Scientist: The starting design is a 91-residue minibinder against part of Macoilin, from Bilateria.

Target: MDMKVKEEQIRELELKVQELRKYKENEKDTEVLMSALSAMQDKTQHLENSLSAETRIKLDLFSALGDAKRQLEIAQGRKAGAHMGR

Starting binder: SDDDVDPEDLEEYRESMLAAGQPFIDLVRAAFAGFPVAVAAVDEIERGGWLDSLRRRLESAGSFEEATAIYVAARREFTRQIFDRLRRARQ

The two are predicted to dock like this:
């Protein structure tokens, strides 16, 4: 077996070691990410609760505005009708 | 009972839901600060036209309630897509 074949075998092993290191680093990064995801899910849930409350308030205000506009139109028509019917 | 919505009020409501889209993305990106893979997922979904999709869906909303449901669903879909991408990156 000549020197060239041994050098190629060493290079292939080095590439495999690099690949295994990347795999191990990815596993660690996954664990760190998954550990942080619990805290981020808590933050996201608090954010969603606040956004849902804000969204509900906005919905209620716009609905109340529509109701107020309808009542004003009724009062203006009733007022005009009462004025004409006096 | 809800069919007397002023069209200008509905348009303003739809616009306010759309205008909340970018601040929502920014808040989510900030929540994932320090995790470049997660931040990249946020950026990919944004580049994929999530705001454009939200705008188109809101244009078809015929009530405050429908616009609200569209926006809430879009928020939940955004978050789901992030986690889906993160899970795929680990496989």
């Amino acid at each position: 077996m000549d020197m060239k074949v041994k050098e190629e075998q060493i290079r292939e092993l080095e590439l495999k070691v690099q690949e295994l290191r990347k795999y191990k680093e990815n596993e660690k990064d996954t664990e760190v990410l998954m550990s942080a995801l619990s805290a981020m899910q808590d933050k996201t849930q608090h954010l969603e609760n606040s956004l849902s409350a804000e969204t509900r308030i906005k919905l209620d205000l716009f609905s109340a505005l529509g109701d107020a506009k309808r009542q004003l139109e009724i009062a203006q028509g009733r007022k005009a009708g009462a004025h004409m019917g006096r | 009972s809800d069919d007397d919505v002023d069209p200008e009020d509905l348009e303003e409501y739809r616009e306010s839901m759309l205008a909340a889209g970018q601040p929502f993305i920014d808040l989510v990106r900030a929540a994932f600060a320090g995790f470049p893979v997660a931040v990249a997922a946020v950026d990919e979904i944004e580049r994929g036209g999530w705001l454009d999709s939200l705008r188109r869906r809101l244009e078809s909303a015929g009530s405050f309630e429908e616009a609200t449901a569209i926006y809430v669903a879009a928020r939940r879909e955004f978050t789901r897509q992030i986690f889906d991408r993160l899970r795929r990156a680990r496989q």

How does it sit?

Colleague: It lies along a helical stretch of the target, mainly using its first and fourth helices. Binder F32, F35, F83 and L86 cover the greasy end around target L33, L37 and M40. In the middle, binder F24 and L27 meet target L51 and L47, and binder R75 pairs with target E48. Farther along, binder Y13 and F64 rest against target L59 and F62. Every structure and outcome here is a computer prediction, with no lab measurement behind it.

Scientist: The first round is F83→I, in helix 4, where the ring lies against target L37 and Q41. What happens?

Colleague: Predicted affinity falls, and no reliable pose emerges. The shorter, branched isoleucine probably cannot cover the same surface.

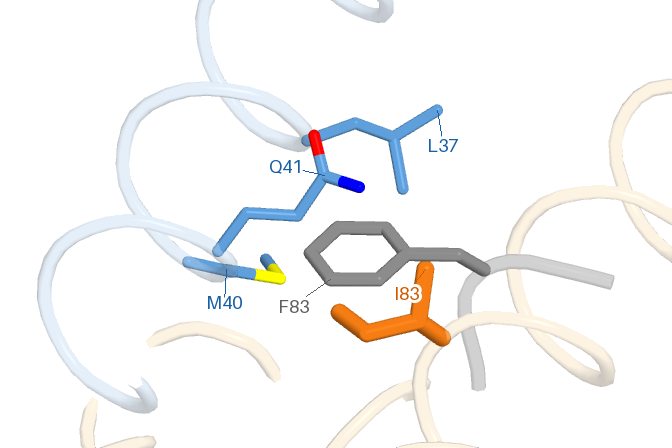
F83→I near target L37, M40 and Q41, with the old side chain gray, the new one orange and target residues blue. Only one of the repeated predictions is pictured each time, with dashes for its possible hydrogen bonds; the text goes by what most predictions agree on, which may be fewer bonds.

Scientist: What about R75→H + R90→V, in helix 4? R75 has a salt bridge to target E48, a hydrogen bond to S52 and contact with L51, while R90 grazes target T30.

Colleague: Predicted affinity falls, leaving the binder's placement uncertain. Histidine lacks arginine's reach and dependable charge, a plausible cause, though the swaps aren't separated.

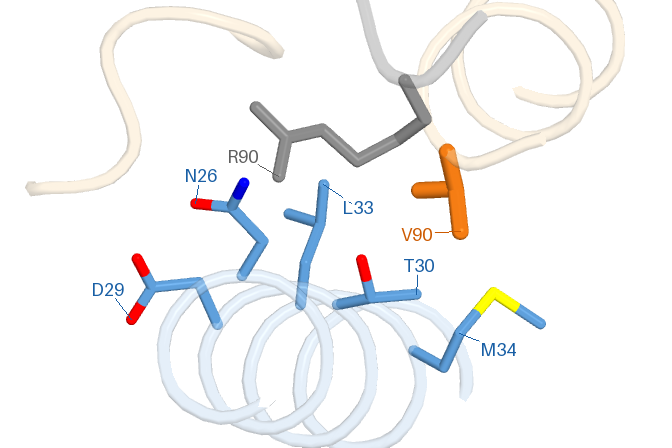
R90→V near target T30, L33 and M34.

Scientist: And D6→P + L27→E? D6, in the opening loop, pairs with target K69, and L27, in helix 1, touches target L47.

Colleague: Predicted affinity falls, with no trustworthy pose. A charge beside a leucine could be costly, as could a proline that constrains the loop.

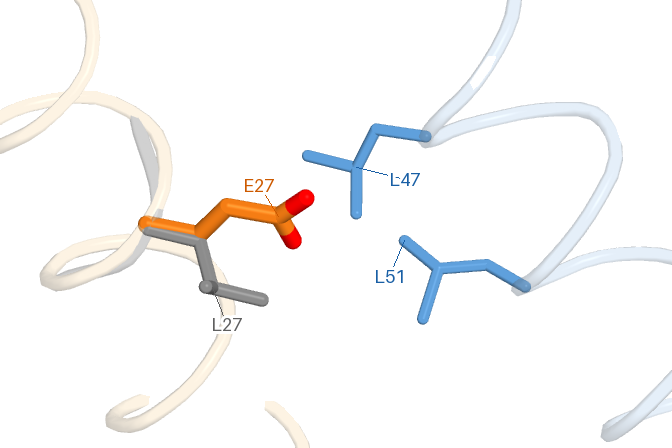
L27→E laid onto the earlier pose, beside target L47 and L51.

Scientist: What does D6→S do alone, at that same partner of target K69?

Colleague: Predicted affinity holds about level. Serine makes no lasting contact, so the salt bridge seems dispensable. The start remains the running best.

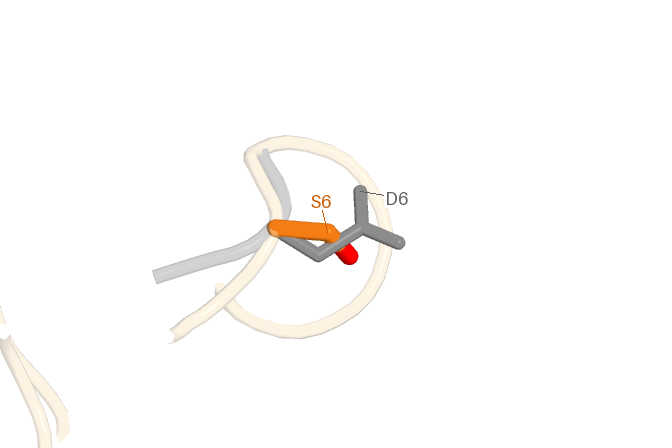
D6→S, with the old binder laid onto the new pose and no target residue close enough to draw.

Scientist: Next is Y13→A + F35→Q. Y13, in helix 1, lies against target K58, L59 and F62, and loop residue F35 covers target L33, A36 and M40.

Colleague: Predicted affinity falls, and the binder cannot be placed with confidence. Each swap removes a ring from a largely nonpolar patch, so either could be responsible.

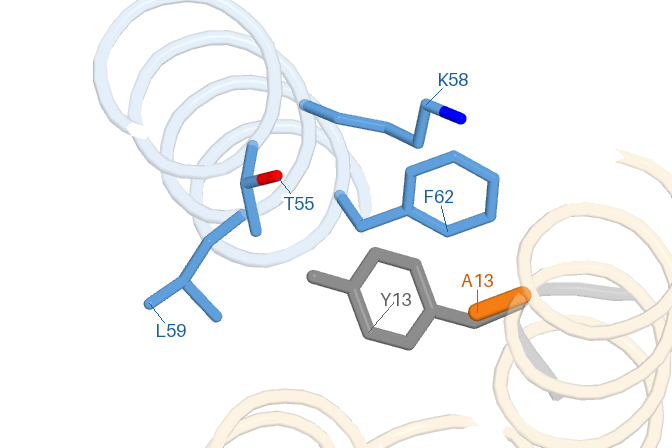
Y13→A laid onto the earlier pose, near target K58, L59 and F62.

Scientist: How about P23→R? That helix 1 proline has no stable contact with the target.

Colleague: Predicted affinity rises sharply, making this the running best. R23 forms a salt bridge with target E54, and binder Y71 gains contact with target T55. The charge pair probably helps, and removing proline may also steady the helix.

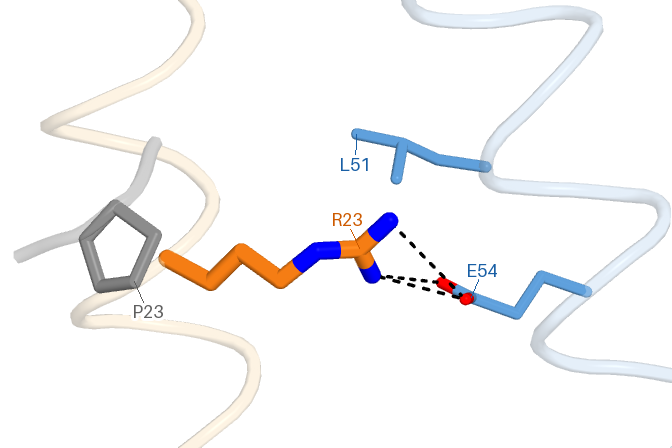
P23→R beside target L51 and E54.

Scientist: Then F32→L + F64→G? F32, in helix 1, touches target M40, and F64, in helix 4, now meets target F62 and S63.

Colleague: Predicted affinity rises, and both swaps carry forward. L32 reaches target M40 and T44, while G64 only brushes target L59 and F62. Binder V28 gains target L47, among other shifts, though binder S16 and M17 leave target K58. Less bulk may let the helices settle differently, but neither swap can take the credit alone.

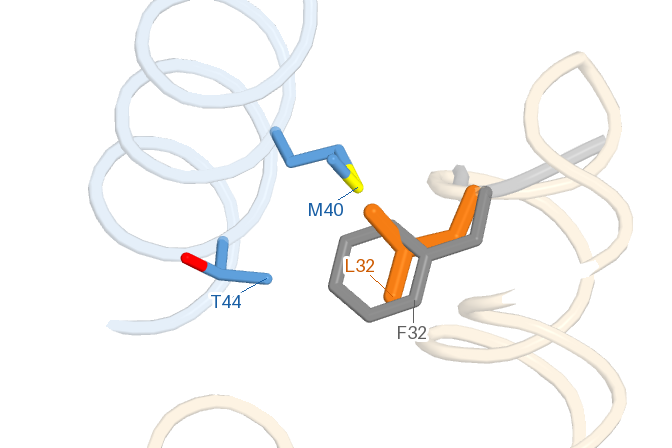
F32→L near target M40 and T44, with the old binder laid onto the new pose.

Scientist: What of L86→V + R90→L, toward the end of helix 4? L86 contacts target L37 and M40, and R90 has no steady partner.

Colleague: Predicted affinity rises, so the pair joins the running best. V86 retains target M40, and L90 settles against target L33 and L37. Leucine plausibly suits that greasy patch better than arginine, although valine's share is unknown.

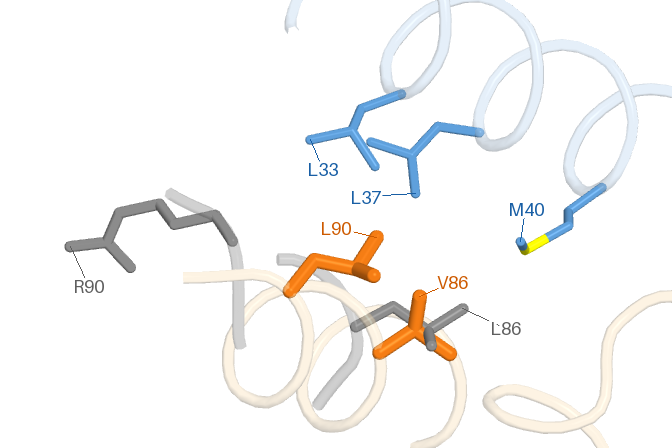
L86→V + R90→L near target L33, L37 and M40, with the old binder laid onto the new pose.

Scientist: Now Y13→L + R76→H. Besides touching target K58, L59 and F62, Y13 now hydrogen-bonds to the L59 backbone. R76, in helix 4, has a salt bridge to target E48.

Colleague: Predicted affinity falls steeply. L13 keeps only target F62, and H76 meets target E48 with a hydrogen bond in place of the salt bridge. Lost packing and lost charge pairing may both contribute.

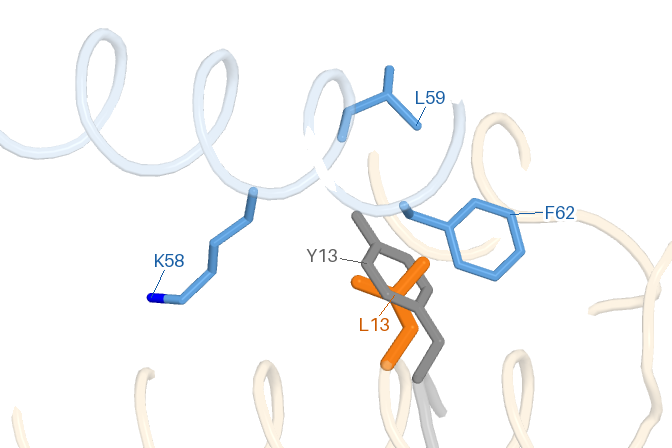
Y13→L beside target K58, L59 and F62.

Scientist: And L32→N + V72→Q? L32 sits against target M40 and T44, while V72, in helix 4, skims target T55.

Colleague: There is a large fall in predicted affinity. Q72 rests on target T55, but N32 keeps only target M40, and binder R76 loses its bridge to target E48. A polar amide may be a poor neighbour for methionine, though that swap isn't isolated.

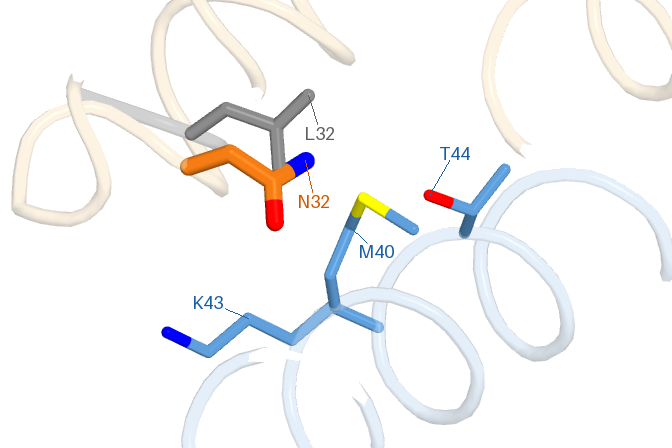
L32→N near target M40, K43 and T44.

Scientist: What about V5→A + R75→K? Loop residue V5 lightly touches target F62. R75 engages target E48, L51 and S52, and now hydrogen-bonds to T55 too.

Colleague: Predicted affinity falls a long way. A5 contacts target F62. K75 still hydrogen-bonds to target S52 and reaches the E48 backbone, but loses the salt bridge, L51 and T55. This suggests that charge alone cannot replace arginine's broad, hydrogen-bonding tip, though A5 may contribute.

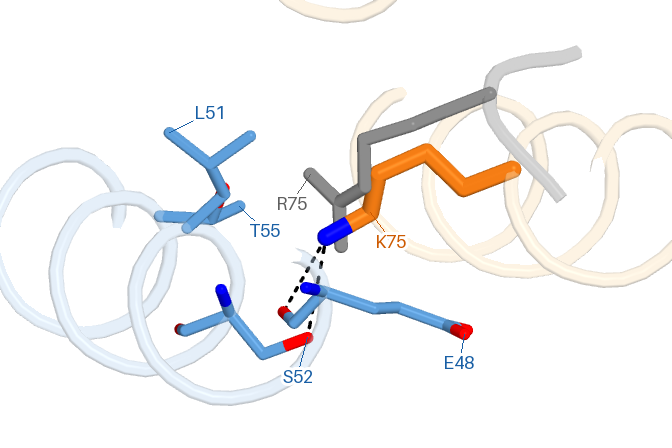
R75→K among target E48, L51, S52 and T55.

Scientist: And F24→L + R75→E? F24, in helix 1, covers target L47 and L51, and R75 has that same network around target E48.

Colleague: Predicted affinity falls heavily, with no dependable pose. Glutamate would be expected to repel target E48, and the smaller leucine may pack less fully.

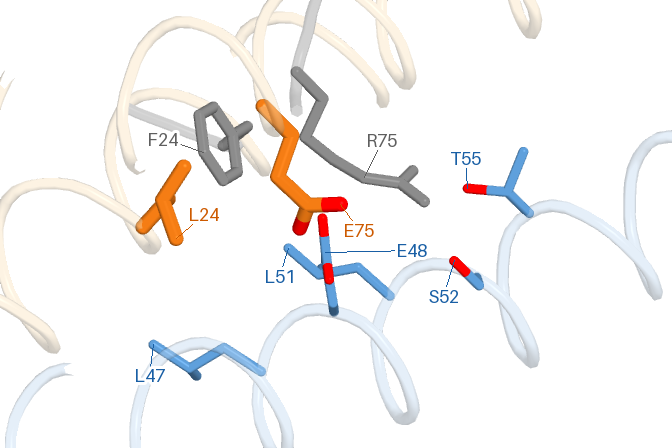
F24→L + R75→E near target L47, E48, L51, S52 and T55.

Scientist: How does V5→M + A38→M fare? V5 grazes target F62, and A38, in helix 2, just reaches target M40.

Colleague: Predicted affinity falls sharply. M5 lies against target F62 and M38 against target L37 and M40, but binder L10 loses target F62, binder L32 loses target T44, and Y13 loses its hydrogen bond. The added bulk may displace existing contacts.

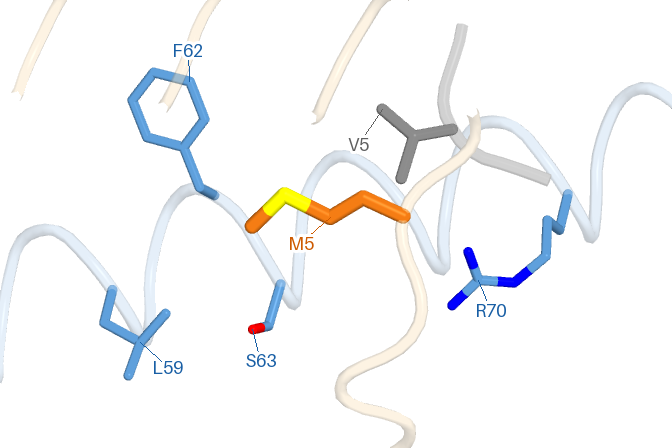
V5→M near target L59, F62, S63 and R70.

Scientist: What about Y13→I alone, where the tyrosine spans target K58, L59 and F62?

Colleague: The fall in predicted affinity is large, and no convincing pose remains. Together with the alanine and leucine variants, this suggests the site needs tyrosine's long ring, its hydroxyl, or both.

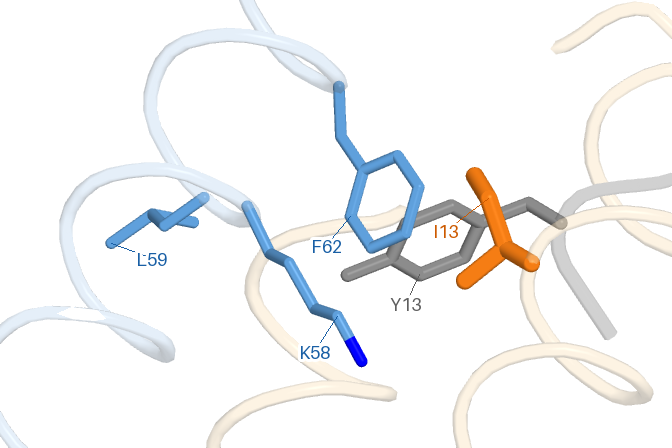
Y13→I beside target K58, L59 and F62.

Scientist: Then V5→M + L27→M, with V5 brushing target F62 and L27 resting on target L47?

Colleague: Predicted affinity falls, although M27 reaches target L47 and L51 and M5 meets target F62. As in the other V5→M round, binder L10's contact and Y13's hydrogen bond disappear, which casts suspicion on M5 without isolating it.

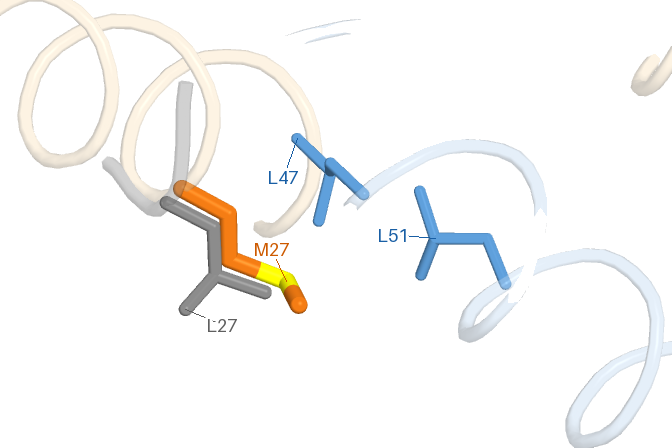
L27→M beside target L47 and L51.

Scientist: Next is E65→W + R75→Y, both in helix 4. E65 touches target L59, and R75 spans target E48, L51, S52 and T55.

Colleague: Predicted affinity falls steeply, and the pose is unresolved. Tyrosine cannot form arginine's salt bridge, a likely cost, while tryptophan's part is unknown.

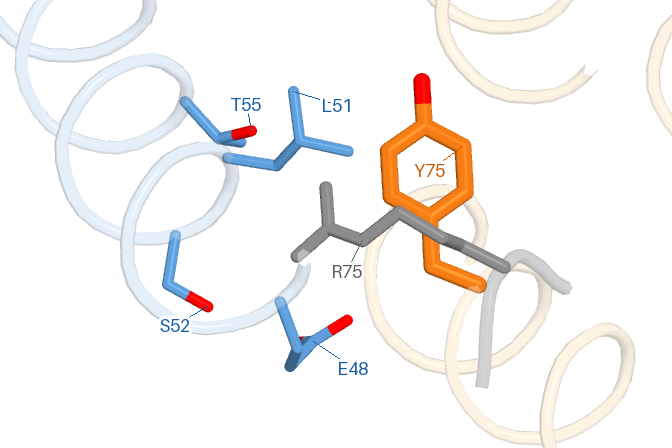
R75→Y laid onto the earlier pose, near target E48, L51, S52 and T55.

Scientist: And L32→M + Y71→Q? L32 meets target M40 and T44, and Y71, in helix 4, leans on target T55.

Colleague: Predicted affinity falls by a wide margin. M32 keeps only target M40, and Q71 has no lasting contact. Reduced packing against either target threonine could explain it.

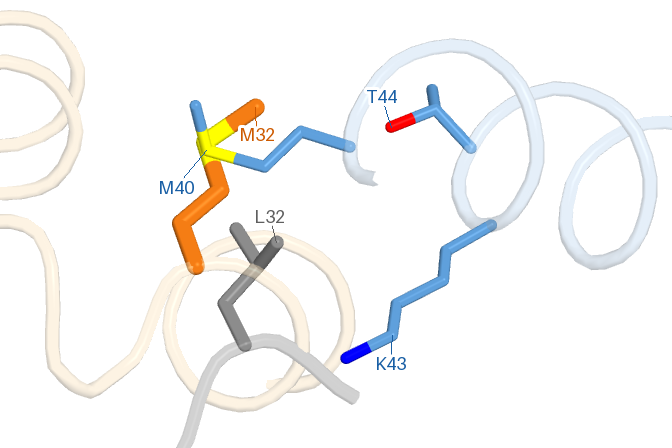
L32→M near target M40, K43 and T44.

Scientist: What does S1→D do, at the binder's tip, where serine has no steady target contact?

Colleague: Predicted affinity is essentially unchanged. Aspartate finds no partner either, and the running best keeps serine.

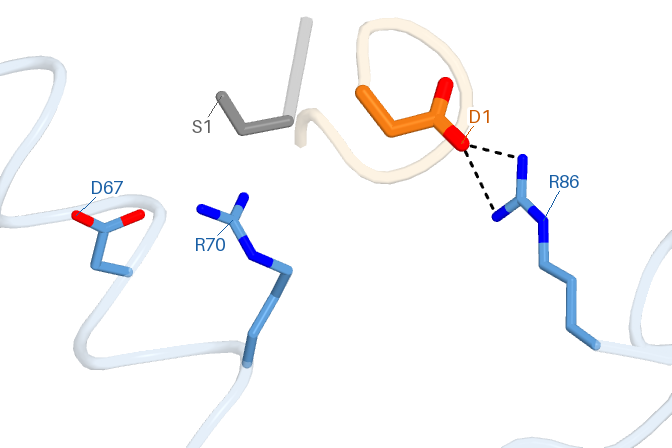
S1→D with target D67, R70 and R86.

Scientist: And D4→E, in the same loop, where aspartate only skims target R70?

Colleague: Predicted affinity stays about the same, and the swap isn't kept. E4 makes no stable contact, suggesting that the light touch matters little.

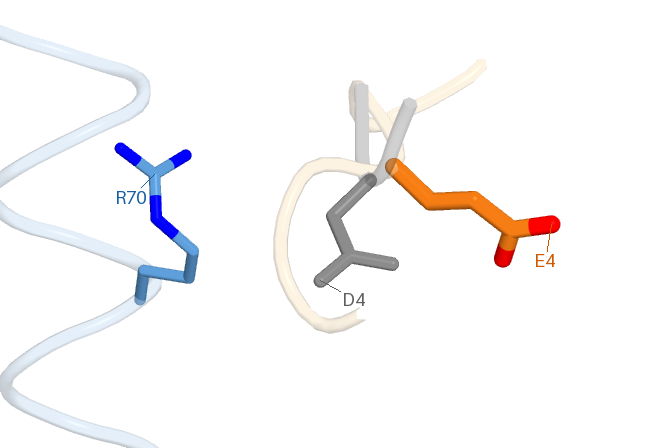
D4→E near target R70.

Scientist: Which design is best overall?

Colleague: The one carrying P23→R + F32→L + F64→G + L86→V + R90→L. Its predicted affinity is far above the start's, and its interface is modelled with confidence.

Best binder: SDDDVDPEDLEEYRESMLAAGQRFIDLVRAALAGFPVAVAAVDEIERGGWLDSLRRRLESAGSGEEATAIYVAARREFTRQIFDRVRRALQ

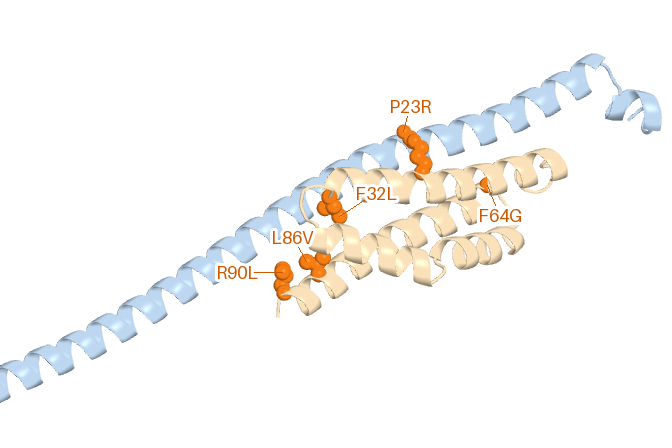
The whole final complex, with the target pale blue, the binder pale orange and side chains that differ from the start as orange spheres.

Scientist: So what does this target want from a binder?

Colleague: The predictions favor nonpolar cover along the target helix, with arginines facing its glutamates. Single swaps give the clearest support to binder Y13 against target K58, L59 and F62, binder R23 opposite target E54, and binder F83 beside target Q41. Paired swaps point to binder R75 for the network around target E48, leucine at binder 32 for target M40 and T44, and binder V86 with L90 for the patch of target L33, L37 and M40. Binder F24, L27, F35 and Y71 add packing and R76 another salt bridge, though their individual worth is untested.

The predictions argue against trading the rings at binder 13 and 83 for smaller aliphatic side chains. More tentatively, they disfavor replacing R75, even with lysine, putting polar groups at binder 27, 32 or 35, and adding bulk at binder 5 or 38. Small polar swaps at binder 1, 4 and 6 make little predicted difference.